Q: What surface of the target does the binder cover?

A: It covers a sheet of strands and the adjoining loops on a lipocalin-like domain-containing protein from Flavihumibacter, where aromatic side chains lie among charged and polar ones.

Q: The target sequence is: MNIKRNLLTAAILISVKLASAQDCKLHRTTDDFSGKPKVTTGFIEFDNAQLTIDATGREIDYFFVIRNRAANCIGDQSEALFQFAGVKTKIELRNTGGDNCNGFFHILMKGGQYTPAAVQKLSKMKVASITFTDRYGKKTIVELSPEQQDILLKASDCIAKEAKTLER

The starting design, an 86-residue minibinder, is: GDEIPEEEILKEKNVIIVTYKGRDGDKRTFYFLLKDDILYVYKKEGDIARLIQEIPVNSNAKAEVAYLFRSIRDYKKENKVLELLQ

Predicted complex (target, then binder):
Amino acid sequence: MNIKRNLLTAAILISVKLASAQDCKLHRTTDDFSGKPKVTTGFIEFDNAQLTIDATGREIDYFFVIRNRAANCIGDQSEALFQFAGVKTKIELRNTGGDNCNGFFHILMKGGQYTPAAVQKLSKMKVASITFTDRYGKKTIVELSPEQQDILLKASDCIAKEAKTLER
Amino acid sequence: GDEIPEEEILKEKNVIIVTYKGRDGDKRTFYFLLKDDILYVYKKEGDIARLIQEIPVNSNAKAEVAYLFRSIRDYKKENKVLELLQ
Repeated sequence: MNIKRNLLTAAILISVKLASAQDCKLHRTTDDFSGKPKVTTGFIEFDNAQLTIDATGREIDYFFVIRNRAANCIGDQSEALFQFAGVKTKIELRNTGGDNCNGFFHILMKGGQYTPAAVQKLSKMKVASITFTDRYGKKTIVELSPEQQDILLKASDCIAKEAKTLER
Repeated sequence: GDEIPEEEILKEKNVIIVTYKGRDGDKRTFYFLLKDDILYVYKKEGDIARLIQEIPVNSNAKAEVAYLFRSIRDYKKENKVLELLQ
């Protein structure tokens, strides 16, 4: 009889799904220091690291804070090895930030007209683990749960898409 | 809002001055002031400084400083500010 009223409730749920797709949990703001528009994920938590992904102009920065005091001296030769779930594909990216013993690891990528190649992979493939090698060769393994793999995939895809709106 | 004379910030013992120069030559000056276990970030606006952020000194404070500096990319100044949090 009034099953149409329940279908209208289902239509509202579909609208919530579309709003969830639009709600990438990104914050679009003006960077106080550069004065340029940016989008950011804010901090995303993993078991032994946290991450922000920021886009400003043609640049995307993956900023990791590694929480491992035994291996937190990061230099300009320090590397992050991304291993993807279910495939043999790997990418290795170098710290673009300064020397520090606070576990600060930046991956600043400049894409020009196109999304940077590493971001394209990160937006399409789930990351199972990230291995950071500090400047003394000591390693930190950040293993991502299935939920965390989905969060990073979504965040990378959202940032890549939203960054294109900053370049118009 | 939270505006104070620049002179009063410059009297403080724990102040780091950071200048960012944009591509158009537009200079921006920021003051990092540690007081009462809070790191205050002020933007210079003429003879006054306007508060733009407060960072409580806690386990996340260093990460928040590093995040702020990602757009400036002055790691020497970043390290000076991080030393205030030691």

How much is known about the pair?

A: Every structure and effect on binding here is computed, so each is a plausible estimate and none is a measurement. I label target residues as such; all others, and all changes, belong to the binder. Each round is compared with the template, the best design so far.

Q: What does Ala63Ile do in helix 2?

A: It is predicted to be harmless, and the template stays. Alanine touches target Val65, while the larger isoleucine also reaches target Phe43 and Phe104, but the extra hydrophobic contact brings no clear gain.

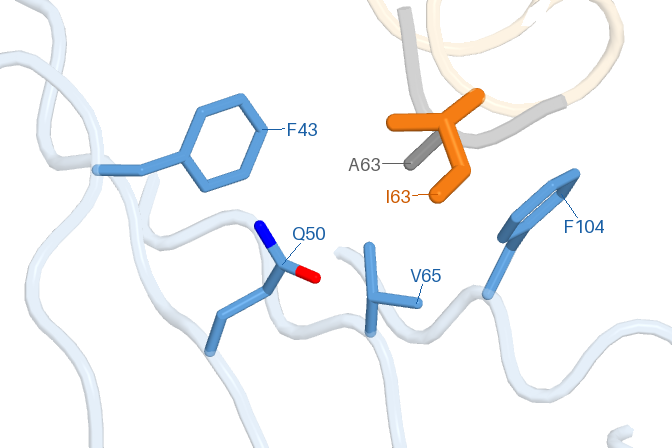
Ala63Ile beside target Phe43, Val65 and Phe104, with the old side chain gray, the new one orange and target residues blue. These views use one predicted model apiece and draw its polar contacts as dashes; the text follows the consensus of the predictions, so the two can differ.

Q: And Thr19Ser/Phe30Ile/Tyr67His, in strand 2, strand 3 and helix 2?

A: The predicted effect is neutral, so none is kept. Position 19 makes no stable target contact, and Ile30 holds target Phe33 but loses target Asp32. Tyr67 hydrogen-bonds to target Lys38, Thr40 and Asp54; histidine retains only the last bond, though its ring preserves the packing.

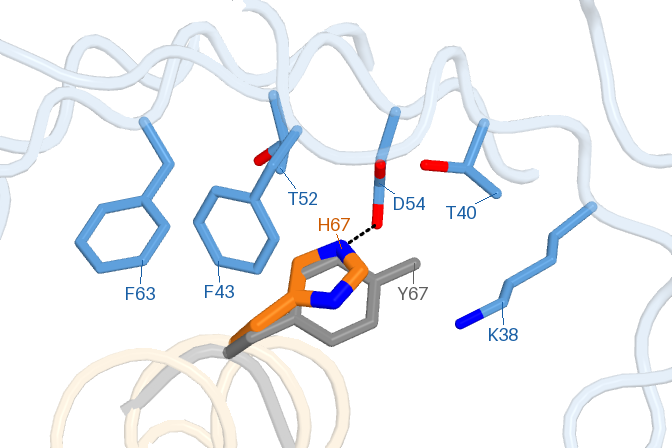
Tyr67His among target Lys38, Thr40, Phe43, Asp54 and Phe63.

Q: How does Arg70Asn fare in helix 2?

A: It is expected to enhance affinity and enters the template. Arginine forms salt bridges with target Asp31 and Asp54 but lies near the positive target Lys38. Asparagine gives up those bridges and rests against target Phe63. Relief from repulsion or crowding may outweigh the loss.

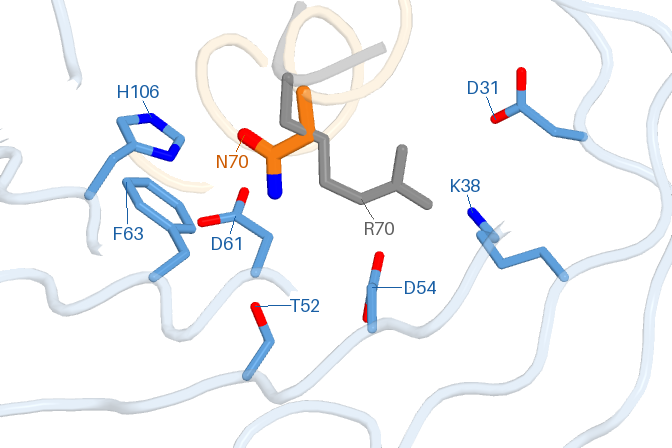
Arg70Asn with target Asp31, Lys38, Asp54 and Phe63.

Q: What about Tyr67His/Leu68Arg/Ser71Gly, all in that helix?

A: Predicted affinity is about the same, and the template stands. His67 again keeps just the hydrogen bond to target Asp54, Arg68 leans on target Phe33 as leucine does, and Gly71 loses serine's bond to target Asp31.

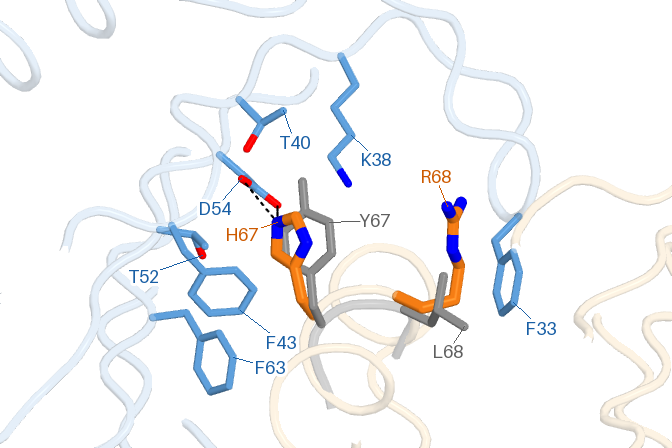
Tyr67His and Leu68Arg with target Phe33, Phe43, Asp54 and Phe63.

Q: What comes of Gly22Ala/Arg23Ala/Phe69Ile?

A: This is a better predicted binder, and all three carry forward. Ala22, in strand 2, gains contact with target Ser34. In the following loop, Ala23 touches target Lys36 without arginine's like charge. Ile69, in helix 2, reaches target Phe33, where phenylalanine has no lasting contact. Any of these could contribute, as none is tried alone.

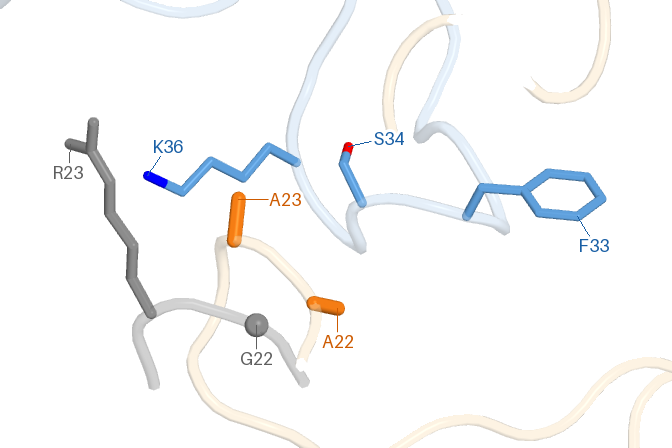
Gly22Ala and Arg23Ala beside target Phe33, Ser34 and Lys36.

Q: And Arg28Val/Phe30Gly/Ile52Val, in strands 3 and 5?

A: The predicted effect is strongly negative, so the set is dropped. In the template, Arg28 hydrogen-bonds to the backbone of target Asp32, while Phe30 and Ile52 lie against target Asp32 and Phe33. The variant cannot be placed reliably; shrinking all three may dismantle the cradle for that loop.

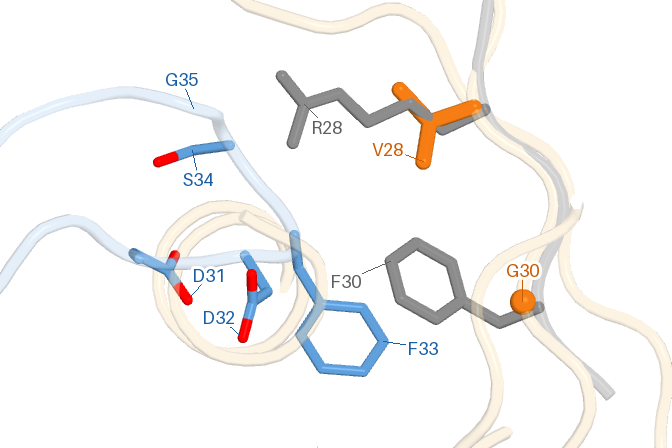
Arg28Val and Phe30Gly, laid onto the template's pose, near target Asp32 and Phe33.

Q: What happens with Ala66Asp in helix 2?

A: It is expected to reduce affinity sharply and is discarded. Alanine fits against target Phe63 and Phe104, a hydrophobic patch that probably cannot accommodate a carboxylate. The binder shifts, leaving aspartate just grazing target Phe43, and helix 3 loses contacts with target Asp99 and His106.

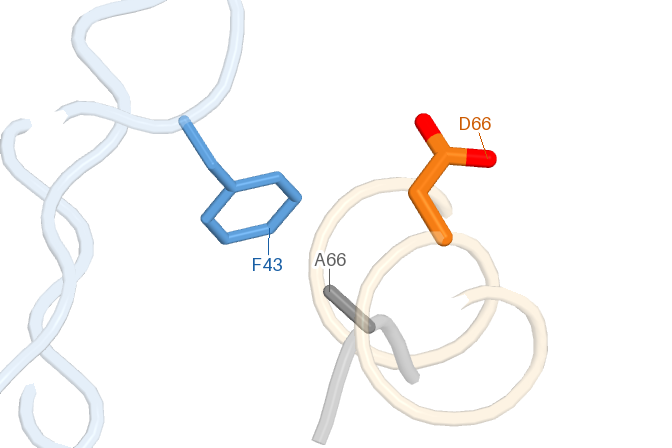
Ala66Asp near target Phe43, with the old binder laid onto the new pose.

Q: What does Ser71Gly do alone?

A: It is predicted to be helpful and joins the template. The hydrogen bond to target Asp31 disappears, and glycine only brushes target Asp31, Phe33 and Ser34. Meanwhile Asp24 gains contact with target Gly35, so removing the side chain may let this target loop settle more comfortably.

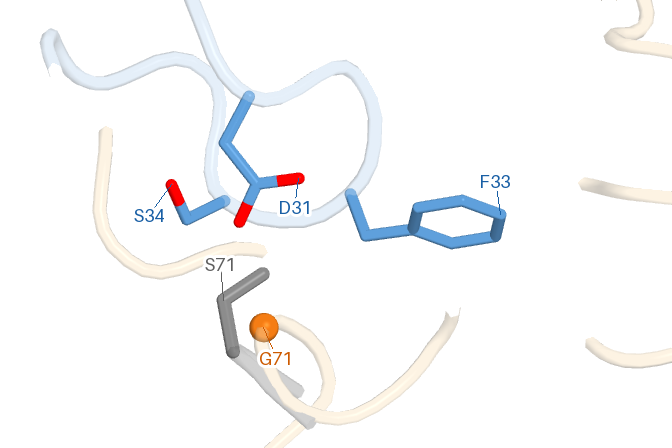
Ser71Gly beside target Asp31, Phe33 and Ser34.

Q: And Lys43Gly, in strand 4?

A: That makes a far poorer predicted binder and is not kept. Lysine scarcely reaches target Asp32, so losing that touch explains little. However, Ala22 and Asp24 also lose their hold on target Ser34 and Gly35. Glycine may loosen the sheet that positions them.

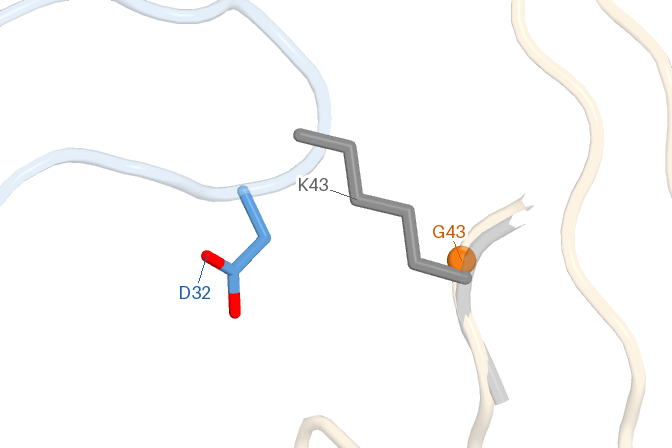
Lys43Gly near target Asp32.

Q: How does Ile52Arg do in strand 5?

A: It is about level by the score, so isoleucine stays. Packing against target Asp32 and Phe33 gives way to a salt bridge with that aspartate, apparently an even trade.

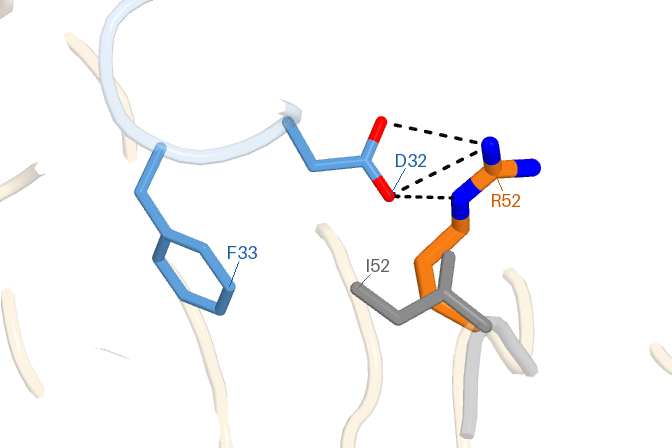
Ile52Arg with target Asp32 and Phe33.

Q: What about Arg28Ala/Phe30Tyr/Glu78Met, in strand 3 and helix 3?

A: The set is predicted to be very harmful and is left behind. Ala28 loses the bond to the backbone of target Asp32, Tyr30 retains only target Phe33, and Met78 makes fuller contact with target Phe104. Positions 22 to 24 also lose contacts with target Ser34 and Lys36. A weaker grip on that region is a plausible cause, though no single change can be blamed.

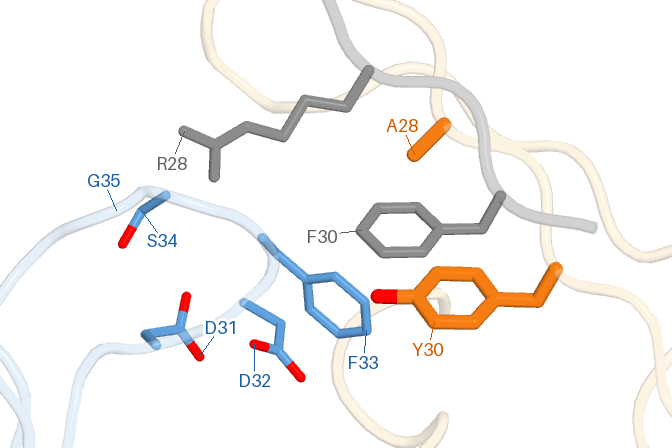
Arg28Ala and Phe30Tyr beside target Asp32, Phe33 and Ser34.

Q: And Gly71Trp, back in helix 2?

A: It is expected to reduce affinity greatly, so glycine remains. No dependable arrangement emerges for the variant. Glycine sits right by target Asp31, Phe33 and Ser34, where there is probably too little room for an indole ring.

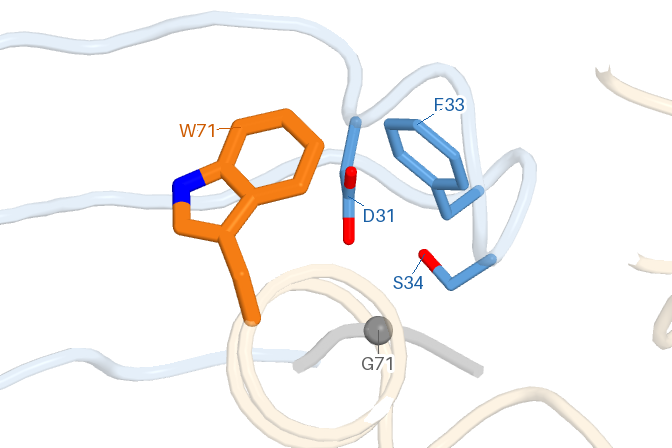
Gly71Trp, laid onto the template's pose, beside target Asp31, Phe33 and Ser34.

Q: What does Leu82Met do in helix 3?

A: The predicted effect is neutral, and leucine stays. Both side chains rest on target Phe104, consistent with their similar size and hydrophobic character.

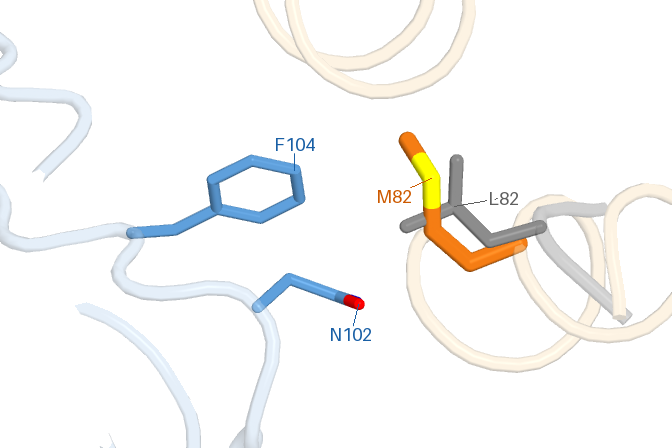
Leu82Met near target Asn102 and Phe104.

Q: And Tyr75Ala, in the same helix?

A: It is predicted to be harmless but is not adopted. Tyrosine covers target Gly97, Gly98 and His106, whereas alanine merely skims target Gly98. The ring seems to add little despite its reach.

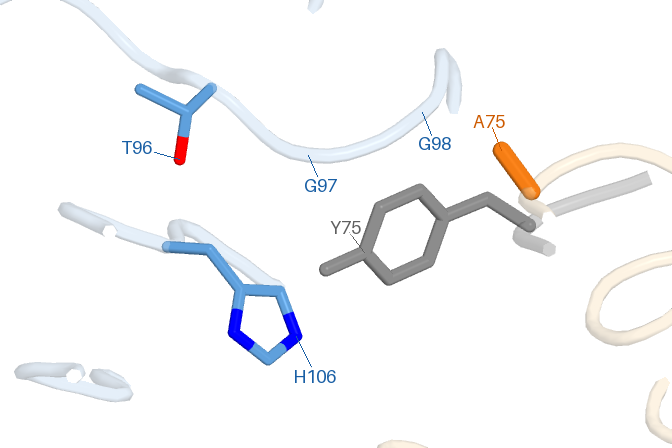
Tyr75Ala with target Gly97, Gly98 and His106.

Q: How does Arg28Lys fare in strand 3?

A: Expected affinity hardly moves, and arginine stays. Lysine loses the bond to the backbone of target Asp32 and only lightly touches that loop. The bond therefore looks dispensable, at least while a long, positive side chain remains.

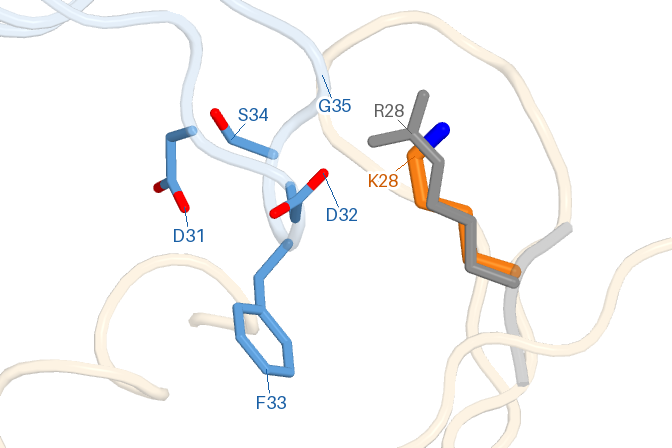
Arg28Lys beside target Asp32, Phe33, Ser34 and Gly35.

Q: What about Tyr67Met in helix 2?

A: It is far inferior by the score, so tyrosine stays. Methionine still touches target Phe43 and Thr52, but loses the hydrogen bonds to target Thr40 and Asp54 and the packing against target Asp54 and Phe63. Since histidine is tolerated in two combinations, a ring able to hydrogen-bond seems to be what matters.

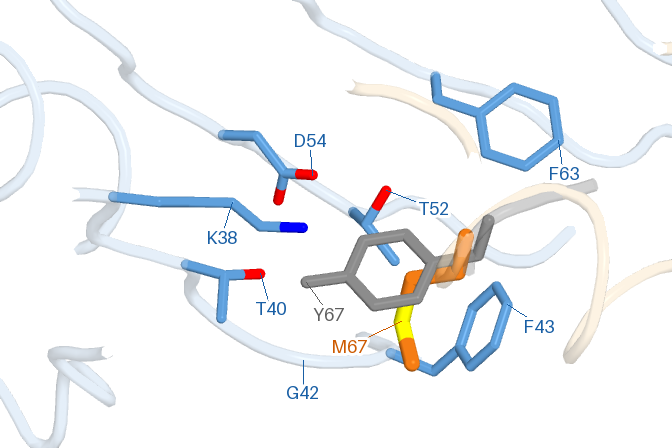
Tyr67Met among target Thr40, Phe43, Thr52, Asp54 and Phe63.

Q: Which design is best overall?

A: The one carrying Gly22Ala/Arg23Ala/Phe69Ile/Arg70Asn/Ser71Gly, a far better predicted binder than the start, with a confidently modelled interface. Its sequence is: GDEIPEEEILKEKNVIIVTYKAADGDKRTFYFLLKDDILYVYKKEGDIARLIQEIPVNSNAKAEVAYLINGIRDYKKENKVLELLQ

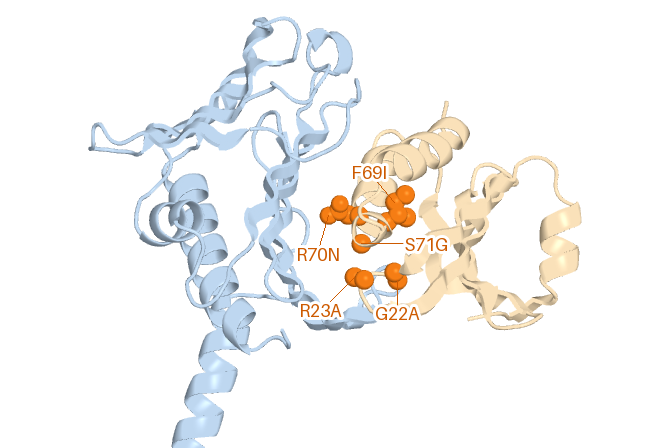
The final complex, with the target pale blue, the binder pale orange and side chains that differ from the start as orange spheres.

Q: So what does this target want from a binder?

A: The predictions favor a hydrophobic cradle around target Phe33, here built from Tyr20, Phe30, Phe32, Ile52, Leu68, Ile69 and Ile72, with alanines at 22 and 23 alongside. Against the target's sheet, they favor a small nonpolar residue at 66, a hydrogen-bonding ring at 67 that reaches target Asp54 and Phe63, and asparagine over arginine at 70. Glycine does best among the residues tried at 71, while 52, 63, 75 and 82 allow some latitude.

They argue against aspartate at 66, methionine at 67, bulk at 71 and glycine at 43. They also disfavor removing the long, positive side chain at 28 while altering Phe30, though that evidence comes only from combined changes.